The target is a Terrabacteria-group response regulator with a CheY-like receiver domain and a winged-helix DNA-binding domain.

Target sequence, possibly a single domain: MTKPMKYRDLVRLLKNAGFVFAREGKGDHEVWEHPELSRPVILTQTREISPAVTRIALKAIEQLSKNA

Starting antibody Fv, with heavy (HC) and light (LC) chains each numbered sequentially: VH: QVQLVQSGGEVKKPGASVKVSCKASGYSMILDRISWVRQAPGQGLEWMGWILVLVGTTNYEQKFQGRVTMTTDTSTGTAYMELRSLTSDDTAVYYCARDGYDDDRDRYLNAMDVWGQGTTVTVSS VL: DIQLTQSPDSLAVSLGERATINCKSSQSLYSSYYKENLLAWYQQKPGQPPKLLIYWASTRASGVPDRFSGSGSGTDFTLTISSLQAEDVAVYYCQQSYSLLLTFGGGTKVDIK

The two are predicted to dock like this:
């Protein structure tokens, strides 16, 4: 079961994996991109990231090992 | 206070494997990216790869692809580097190092700010 | 892979004099996202692990004396020790974090003349 994660902690993980902030999307959304992935990670601009969004972001980071 | 503590030195024969541990002391490494860097006697620093501790995602230097495996144990806060099929060319001091993050400024340093003490691996017949 | 070439390989400098170490990168290290050059400098004394001195080409790490300064941008970088002291005898390395495949320079040994 994936727990929610603080925005700052998840962003730290994304940066460590090589993601960069690409642009602000509509509403409270941020678009994070990685040069080795075709699909971006979309985050909500909230202090705490939902378990569902957290799981999607962590899976994207895991994907990087498989794409190497 | 903030330290990375590595396992002790090892002597190995050619063809064997070695597994070096790296454990955080005085803080939690769960959000860290840990690099492994080696240094042969009288030589410079050679980056081997990194691992994201929480997720287990790795990125290896091409020279070590197929021979190195980096893992973590999140329950103990420990990172591991295993190097297989050792030769005398693998004799070196092996370091773990974290990529720095400034919590107060919420900024990634893009540099390794905390290093382990090093683990000497000697490969000889 | 990004190659870093340090020069000189070694130098001897009198106490209190300036030491200058160069690092040249095979490609630009400037990140438009971070708005910084992603180059770090480390000091390594015999029998010790490396110690971070400078990150982002010119930002001094915490606890590093003012006599250490970094400069340069793009592909050409310099570490300067403005007044060499006895405890500064060490090997100095540059390292880039622009790529996810990190690389170090070959090192520059600094001794007292």

Every structure and binding effect described here is computed, not measured.

## Mutant 1

The replacements are HC leucine 31 to tyrosine, aspartate 32 to proline and tyrosine 108 to asparagine. HC Leu31 lies against the target's Asp9, Arg12 and Leu13, HC Asp32 pairs with its Arg12, and HC Tyr108 rests on its Asn16. Predicted binding is better than that of the starting design, making this mutant the incumbent.

HC Tyr31 keeps the Asp9 and Arg12 contacts, HC Pro32 forfeits the salt bridge, and HC Asn108 hydrogen-bonds to target Asn16. Pairing two amides may help, although no replacement is tested alone.

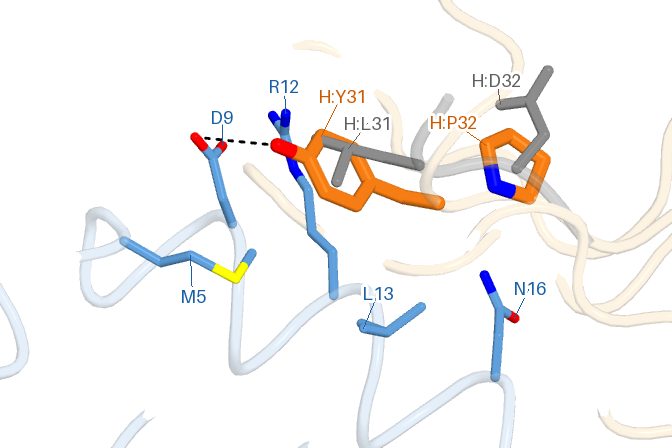
HC leucine 31 to tyrosine and aspartate 32 to proline near Asp9, Arg12 and Asn16, with old side chains gray, new ones orange and target residues blue. Only one of the repeated predictions is pictured each time, with dashes for its possible hydrogen bonds; a bond that most other predictions lack is treated as absent in the text.

## Mutant 2

HC glycine 100 to leucine accompanies LC tyrosine 34 to phenylalanine. The glycine backbone hydrogen-bonds to target Asn16, and the tyrosine grazes Lys15. Predicted affinity comes out far behind the incumbent's. No reliable pose emerges, perhaps because a side chain at HC 100 crowds Asn16.

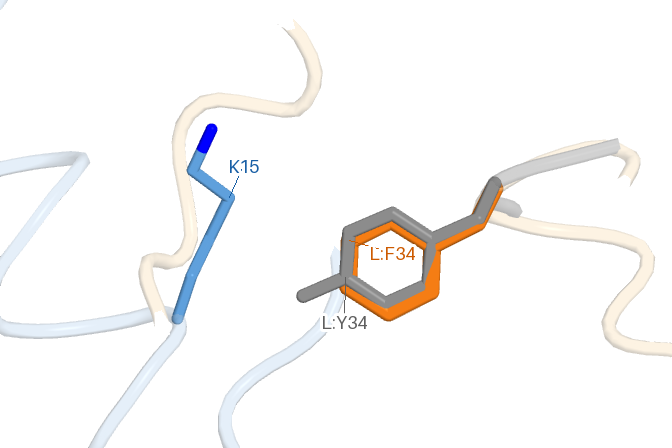
LC tyrosine 34 to phenylalanine near target Lys15, overlaid on the incumbent's pose.

## Mutant 3

HC asparagine 59 to aspartate and LC leucine 100 to threonine alter residues touching target Lys66 and Gly18, respectively. The model reports severely impaired binding, without a dependable complex. Losing leucine's nonpolar bulk may cost more than a charge near lysine returns.

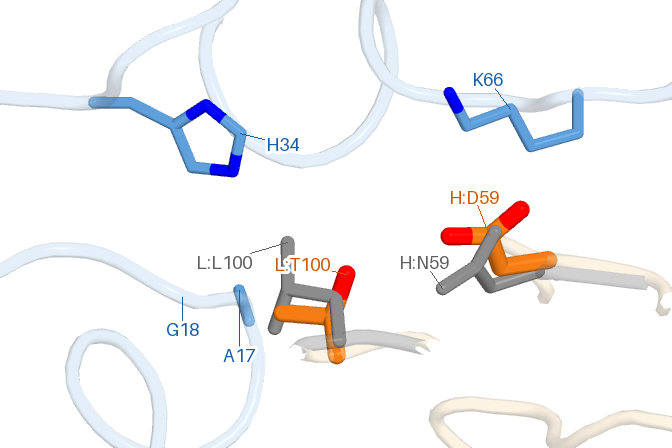
LC leucine 100 to threonine and HC asparagine 59 to aspartate, overlaid near target Gly18 and Lys66.

## Mutant 4

HC aspartates 102, 103 and 106 change to serine, tyrosine and phenylalanine, respectively. The first touches target Arg12, the second skims it, and the third forms salt bridges with Arg8 and Arg12. Computed binding is far worse than the incumbent's. The pose is uncertain, but stripping three negative charges probably suits this basic patch poorly.

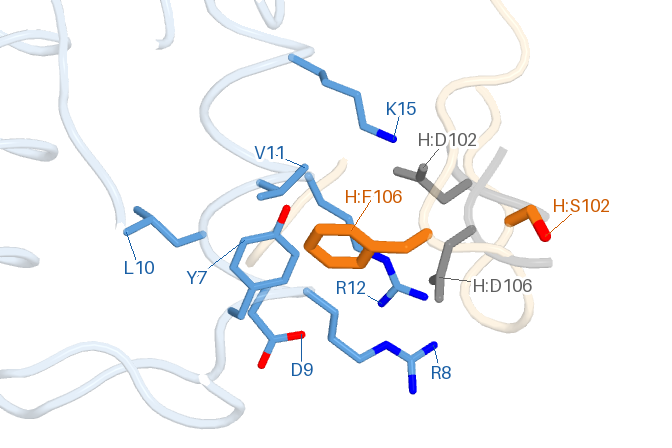
HC aspartate 106 to phenylalanine and aspartate 102 to serine, overlaid near target Arg8, Arg12 and Lys15.

## Mutant 5

This mutant combines HC arginine 33 to tyrosine, glycine 100 to asparagine and aspartate 102 to glutamate. The first two positions meet target Asn16, the third Arg12. Expected affinity falls far behind, and the binder cannot be placed reliably. Again, the loop may need glycine's small size or flexibility.

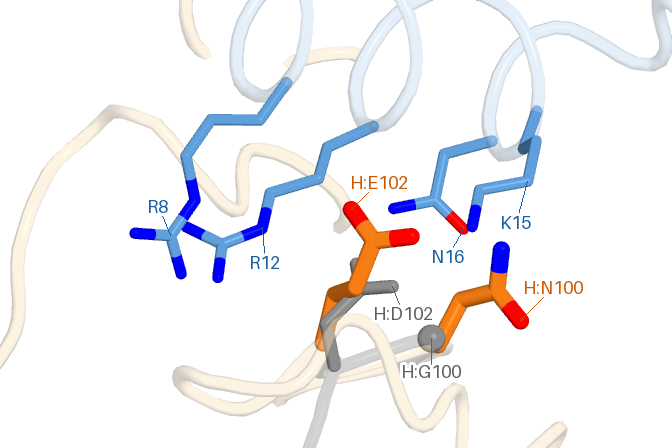
HC aspartate 102 to glutamate and glycine 100 to asparagine, overlaid near target Arg12 and Asn16.

## Mutant 6

HC tyrosine 31 to asparagine joins HC aspartate 102 to tryptophan. Both old residues touch target Arg12, the tyrosine also Asp9. The model indicates impaired binding.

HC Asn31 hydrogen-bonds to the target backbone at Asp9, and HC Trp102 lies against Arg12 and Lys15, while HC Asp106 loses its backbone bond to Lys15. The new contacts apparently fail to repay the lost charge or tyrosine packing.

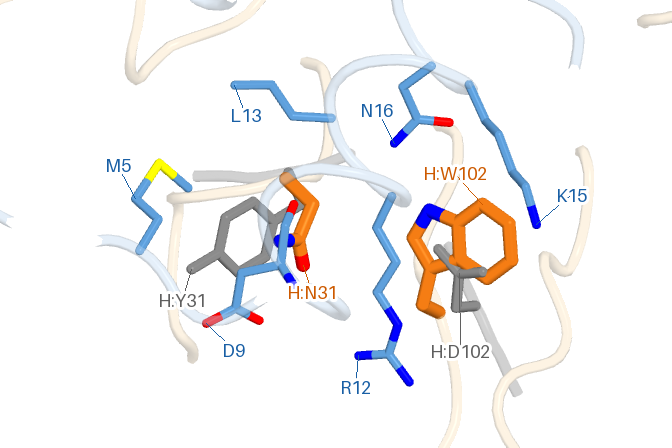
HC tyrosine 31 to asparagine and aspartate 102 to tryptophan near target Asp9, Arg12 and Lys15.

## Mutant 7

The replacements are HC leucine 52 to lysine, aspartate 99 to threonine and aspartate 102 to phenylalanine. The originals respectively touch target Ala17, brush Asn16 and meet Arg12. Predicted binding is much worse than the incumbent's, with no trustworthy pose. Burying lysine against alanine could be costly, as could removing two acids.

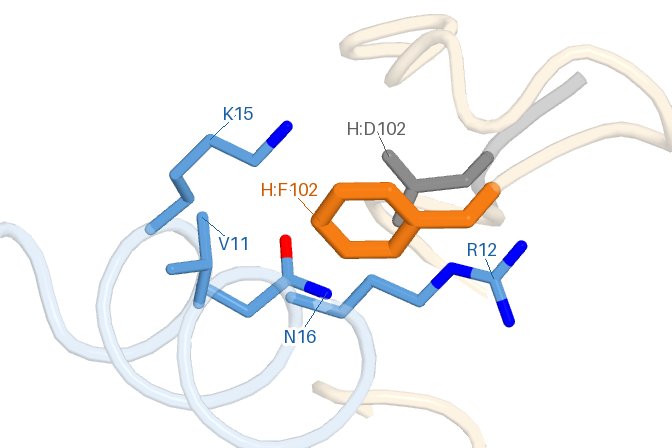
HC aspartate 102 to phenylalanine, overlaid near target Arg12 and Lys15.

## Mutant 8

HC threonine 57 to tyrosine comes with HC glycine 100 to glutamine and aspartate 106 to tryptophan. The threonine hydrogen-bonds to the target's Ile61 backbone and the glycine to Asn16, while the aspartate pairs with Arg8 and Arg12. Computed affinity trails badly. No convincing complex forms, plausibly because bulkier residues disturb three polar anchors together.

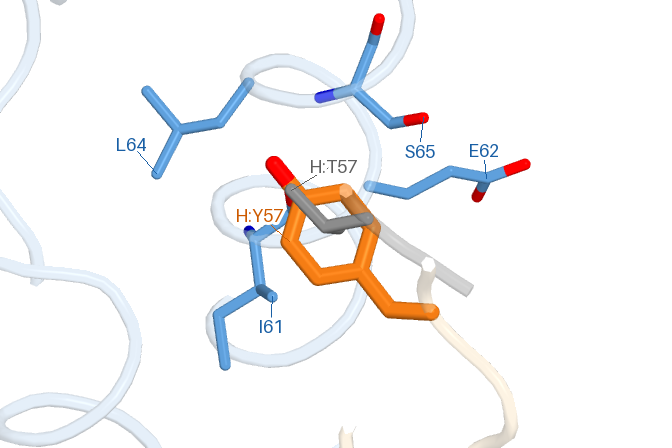
HC threonine 57 to tyrosine near target Ile61, Leu64 and Ser65.

## Mutant 9

HC tyrosine 31 to leucine, alone, removes the ring lying on target Asp9 and Arg12. The model returns weaker binding. HC Leu31 finds no lasting contact, and HC Val55 and Thr57 lose interactions with target Ile61, although HC Asp103 gains a salt bridge to Arg12. Because leucine makes contact in the starting design, neighboring HC Pro32 may be holding it away.

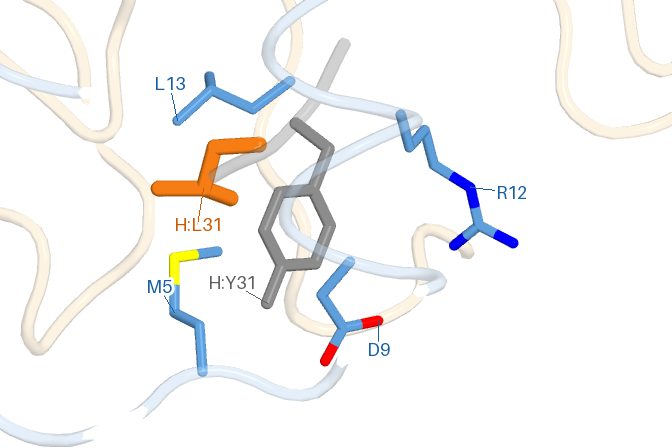
HC tyrosine 31 to leucine near target Asp9, Arg12 and Leu13.

## Mutant 10

HC leucine 52 to serine and aspartate 102 to isoleucine alter contacts with target Ala17 and Arg12. LC tyrosine 33 to isoleucine also removes a ring nestled against target Lys15, Val20, Phe21 and Trp32. Expected binding is far poorer than the incumbent's. The pose is unresolved, but smaller residues at HC 52 and LC 33 probably sacrifice packing.

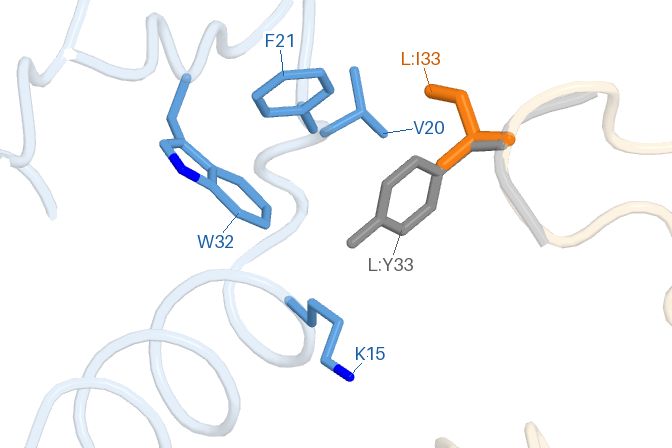
LC tyrosine 33 to isoleucine, overlaid near target Val20, Phe21 and Trp32.

## Mutant 11

HC tyrosine 31 to proline is paired with LC tyrosine 33 to histidine. The HC tyrosine's backbone hydrogen-bonds to target Asn16, and the LC ring covers the Val20 patch. Predicted affinity lags far behind, without a credible pose. Proline may distort the loop, and histidine offers less nonpolar surface.

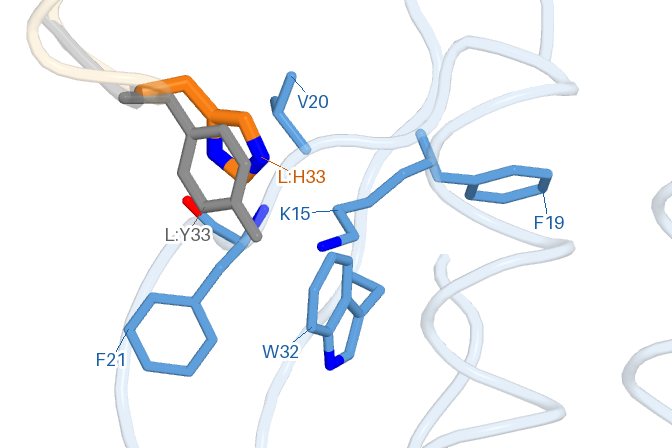
LC tyrosine 33 to histidine, overlaid near target Val20, Phe21 and Trp32.

## Mutant 12

HC tyrosine 31 to leucine and proline 32 to aspartate restore two starting residues. The tyrosine touches target Asp9 and Arg12, while the proline scarcely reaches Asn16. The model shows improved binding, and this becomes the incumbent.

HC Leu31 regains target Leu13, HC Asp32 pairs with Arg12, and HC Asp103 with Arg8. Comparison with mutant 9 favors aspartate over proline beside this leucine, probably through charge pairing or loop shape. HC Asn108, now the only difference from the start, earns credit for the net gain.

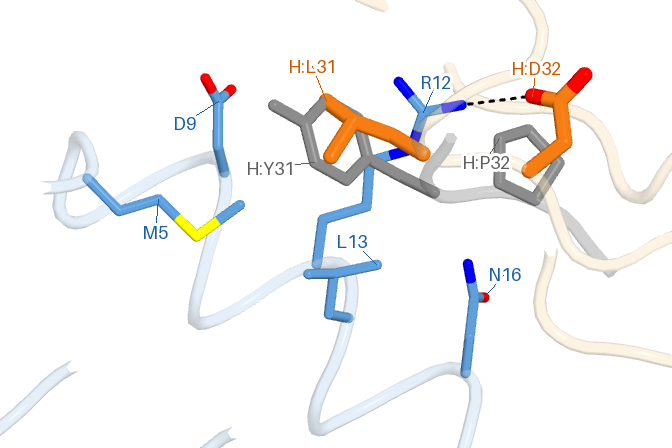
HC tyrosine 31 to leucine and proline 32 to aspartate near target Arg12 and Leu13.

## Mutant 13

The replacements are HC aspartate 32 to threonine, tyrosine 101 to histidine and aspartate 106 to isoleucine. The first two positions engage target Arg12, the third Arg8. Modelled binding is worse than the incumbent's. None of the new residues keeps a steady contact, and HC Asp103 releases Arg8, suggesting that these arginines need acidic partners.

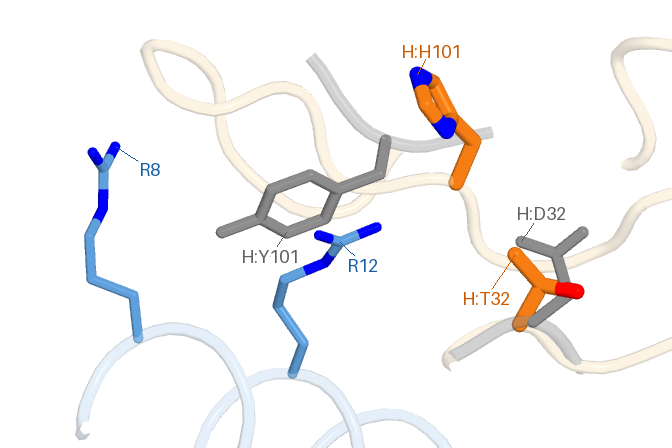
HC aspartate 32 to threonine and tyrosine 101 to histidine near target Arg8 and Arg12.

## Mutant 14

HC aspartate 32 to glycine and asparagine 108 to tyrosine change the polar partners of target Arg12 and Asn16. Computed affinity comes out behind. HC Gly32 only grazes Asn16, and HC Tyr108 leans on Lys15 and Asn16 without the hydrogen bond. Packing seems a poor substitute for the lost polar pairs.

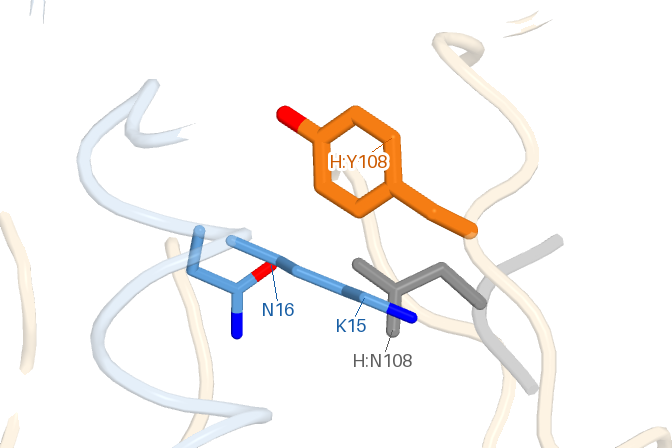
HC asparagine 108 to tyrosine near target Lys15 and Asn16.

## Mutant 15

This mutant carries HC leucine 31 to lysine, arginine 33 to serine and valine 55 to threonine. The leucine touches target Asp9, Arg12 and Leu13, the arginine bonds to Asn16's backbone, and the valine meets Ile61 and Glu62. The model gives greatly impaired binding and no settled pose. Lysine may repel Arg12, and threonine may suit nonpolar Ile61 poorly.

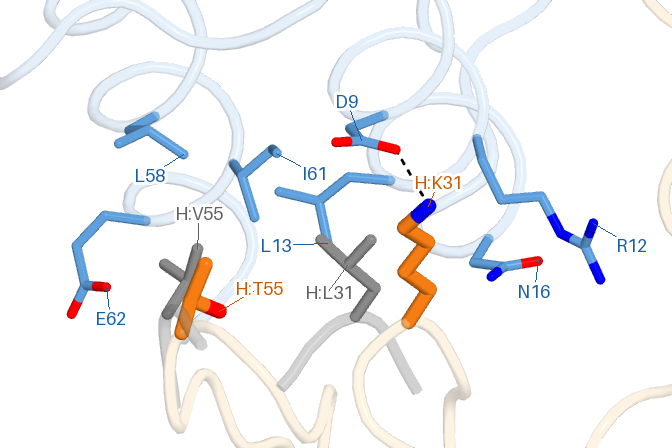
HC leucine 31 to lysine and valine 55 to threonine near target Arg12 and Ile61.

## Mutant 16

LC tyrosine 34 to phenylalanine, alone, removes the hydroxyl from a residue that brushes target Lys15. Predicted binding is better than the incumbent's, and the replacement is kept.

LC Phe34 settles against target Gly18 and Val20, a surface that probably prefers the less polar ring. HC Asn59 and Tyr60 gain hydrogen bonds around target Leu64 to Asn67, while HC Leu31 leaves Leu13, HC Asp32 loses its salt bridge and HC Arg33 its hydrogen bond. The result points to HC Leu100 as mutant 2's liability, although the backgrounds differ.

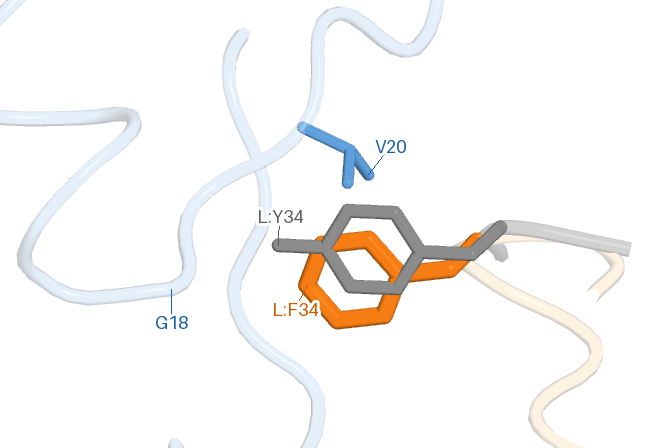
LC tyrosine 34 to phenylalanine near target Gly18 and Val20, with the old binder overlaid on the new pose.

## What the target wants

Mutant 16 is the best design, with predicted binding far better than at the start. It retains only HC tyrosine 108 to asparagine and LC tyrosine 34 to phenylalanine.

Final sequence: VH: QVQLVQSGGEVKKPGASVKVSCKASGYSMILDRISWVRQAPGQGLEWMGWILVLVGTTNYEQKFQGRVTMTTDTSTGTAYMELRSLTSDDTAVYYCARDGYDDDRDRNLNAMDVWGQGTTVTVSS VL: DIQLTQSPDSLAVSLGERATINCKSSQSLYSSYFKENLLAWYQQKPGQPPKLLIYWASTRASGVPDRFSGSGSGTDFTLTISSLQAEDVAVYYCQQSYSLLLTFGGGTKVDIK

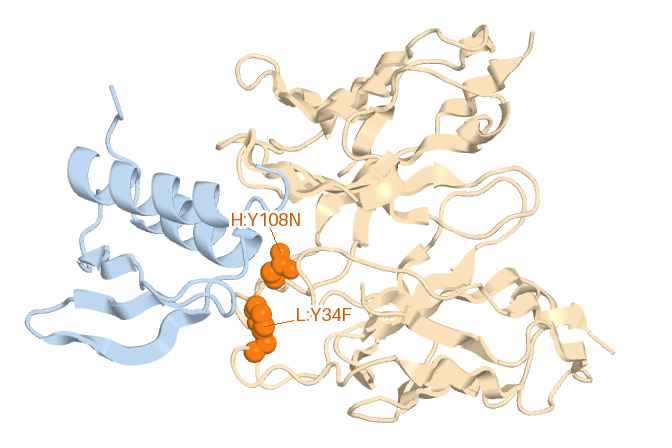
The final complex, with the target pale blue, the binder pale orange and side chains that differ from the start as orange spheres.

The predictions favor a compact amide at HC 108 to hydrogen-bond with target Asn16, surrounded by packing side chains: HC Leu31 on Asp9 and Arg12, HC Leu52 on Ala17, and aromatic LC Tyr33 and Phe34 around Val20. Near the target's C-terminus, HC Val55 and LC Leu100 supply nonpolar contact, while HC 57 to 60 supply hydrogen bonds. The basic face bearing Arg8, Arg12 and Lys15 appears to prefer acidic HC loops, with HC Asp106 and Tyr101 holding Lys15 in the final model.

The predictions disfavor stripping those acids, enlarging HC Gly100, making the nonpolar contacts polar or shrinking LC Tyr33. These cautions come from combined replacements, so the cost of each remains an inference.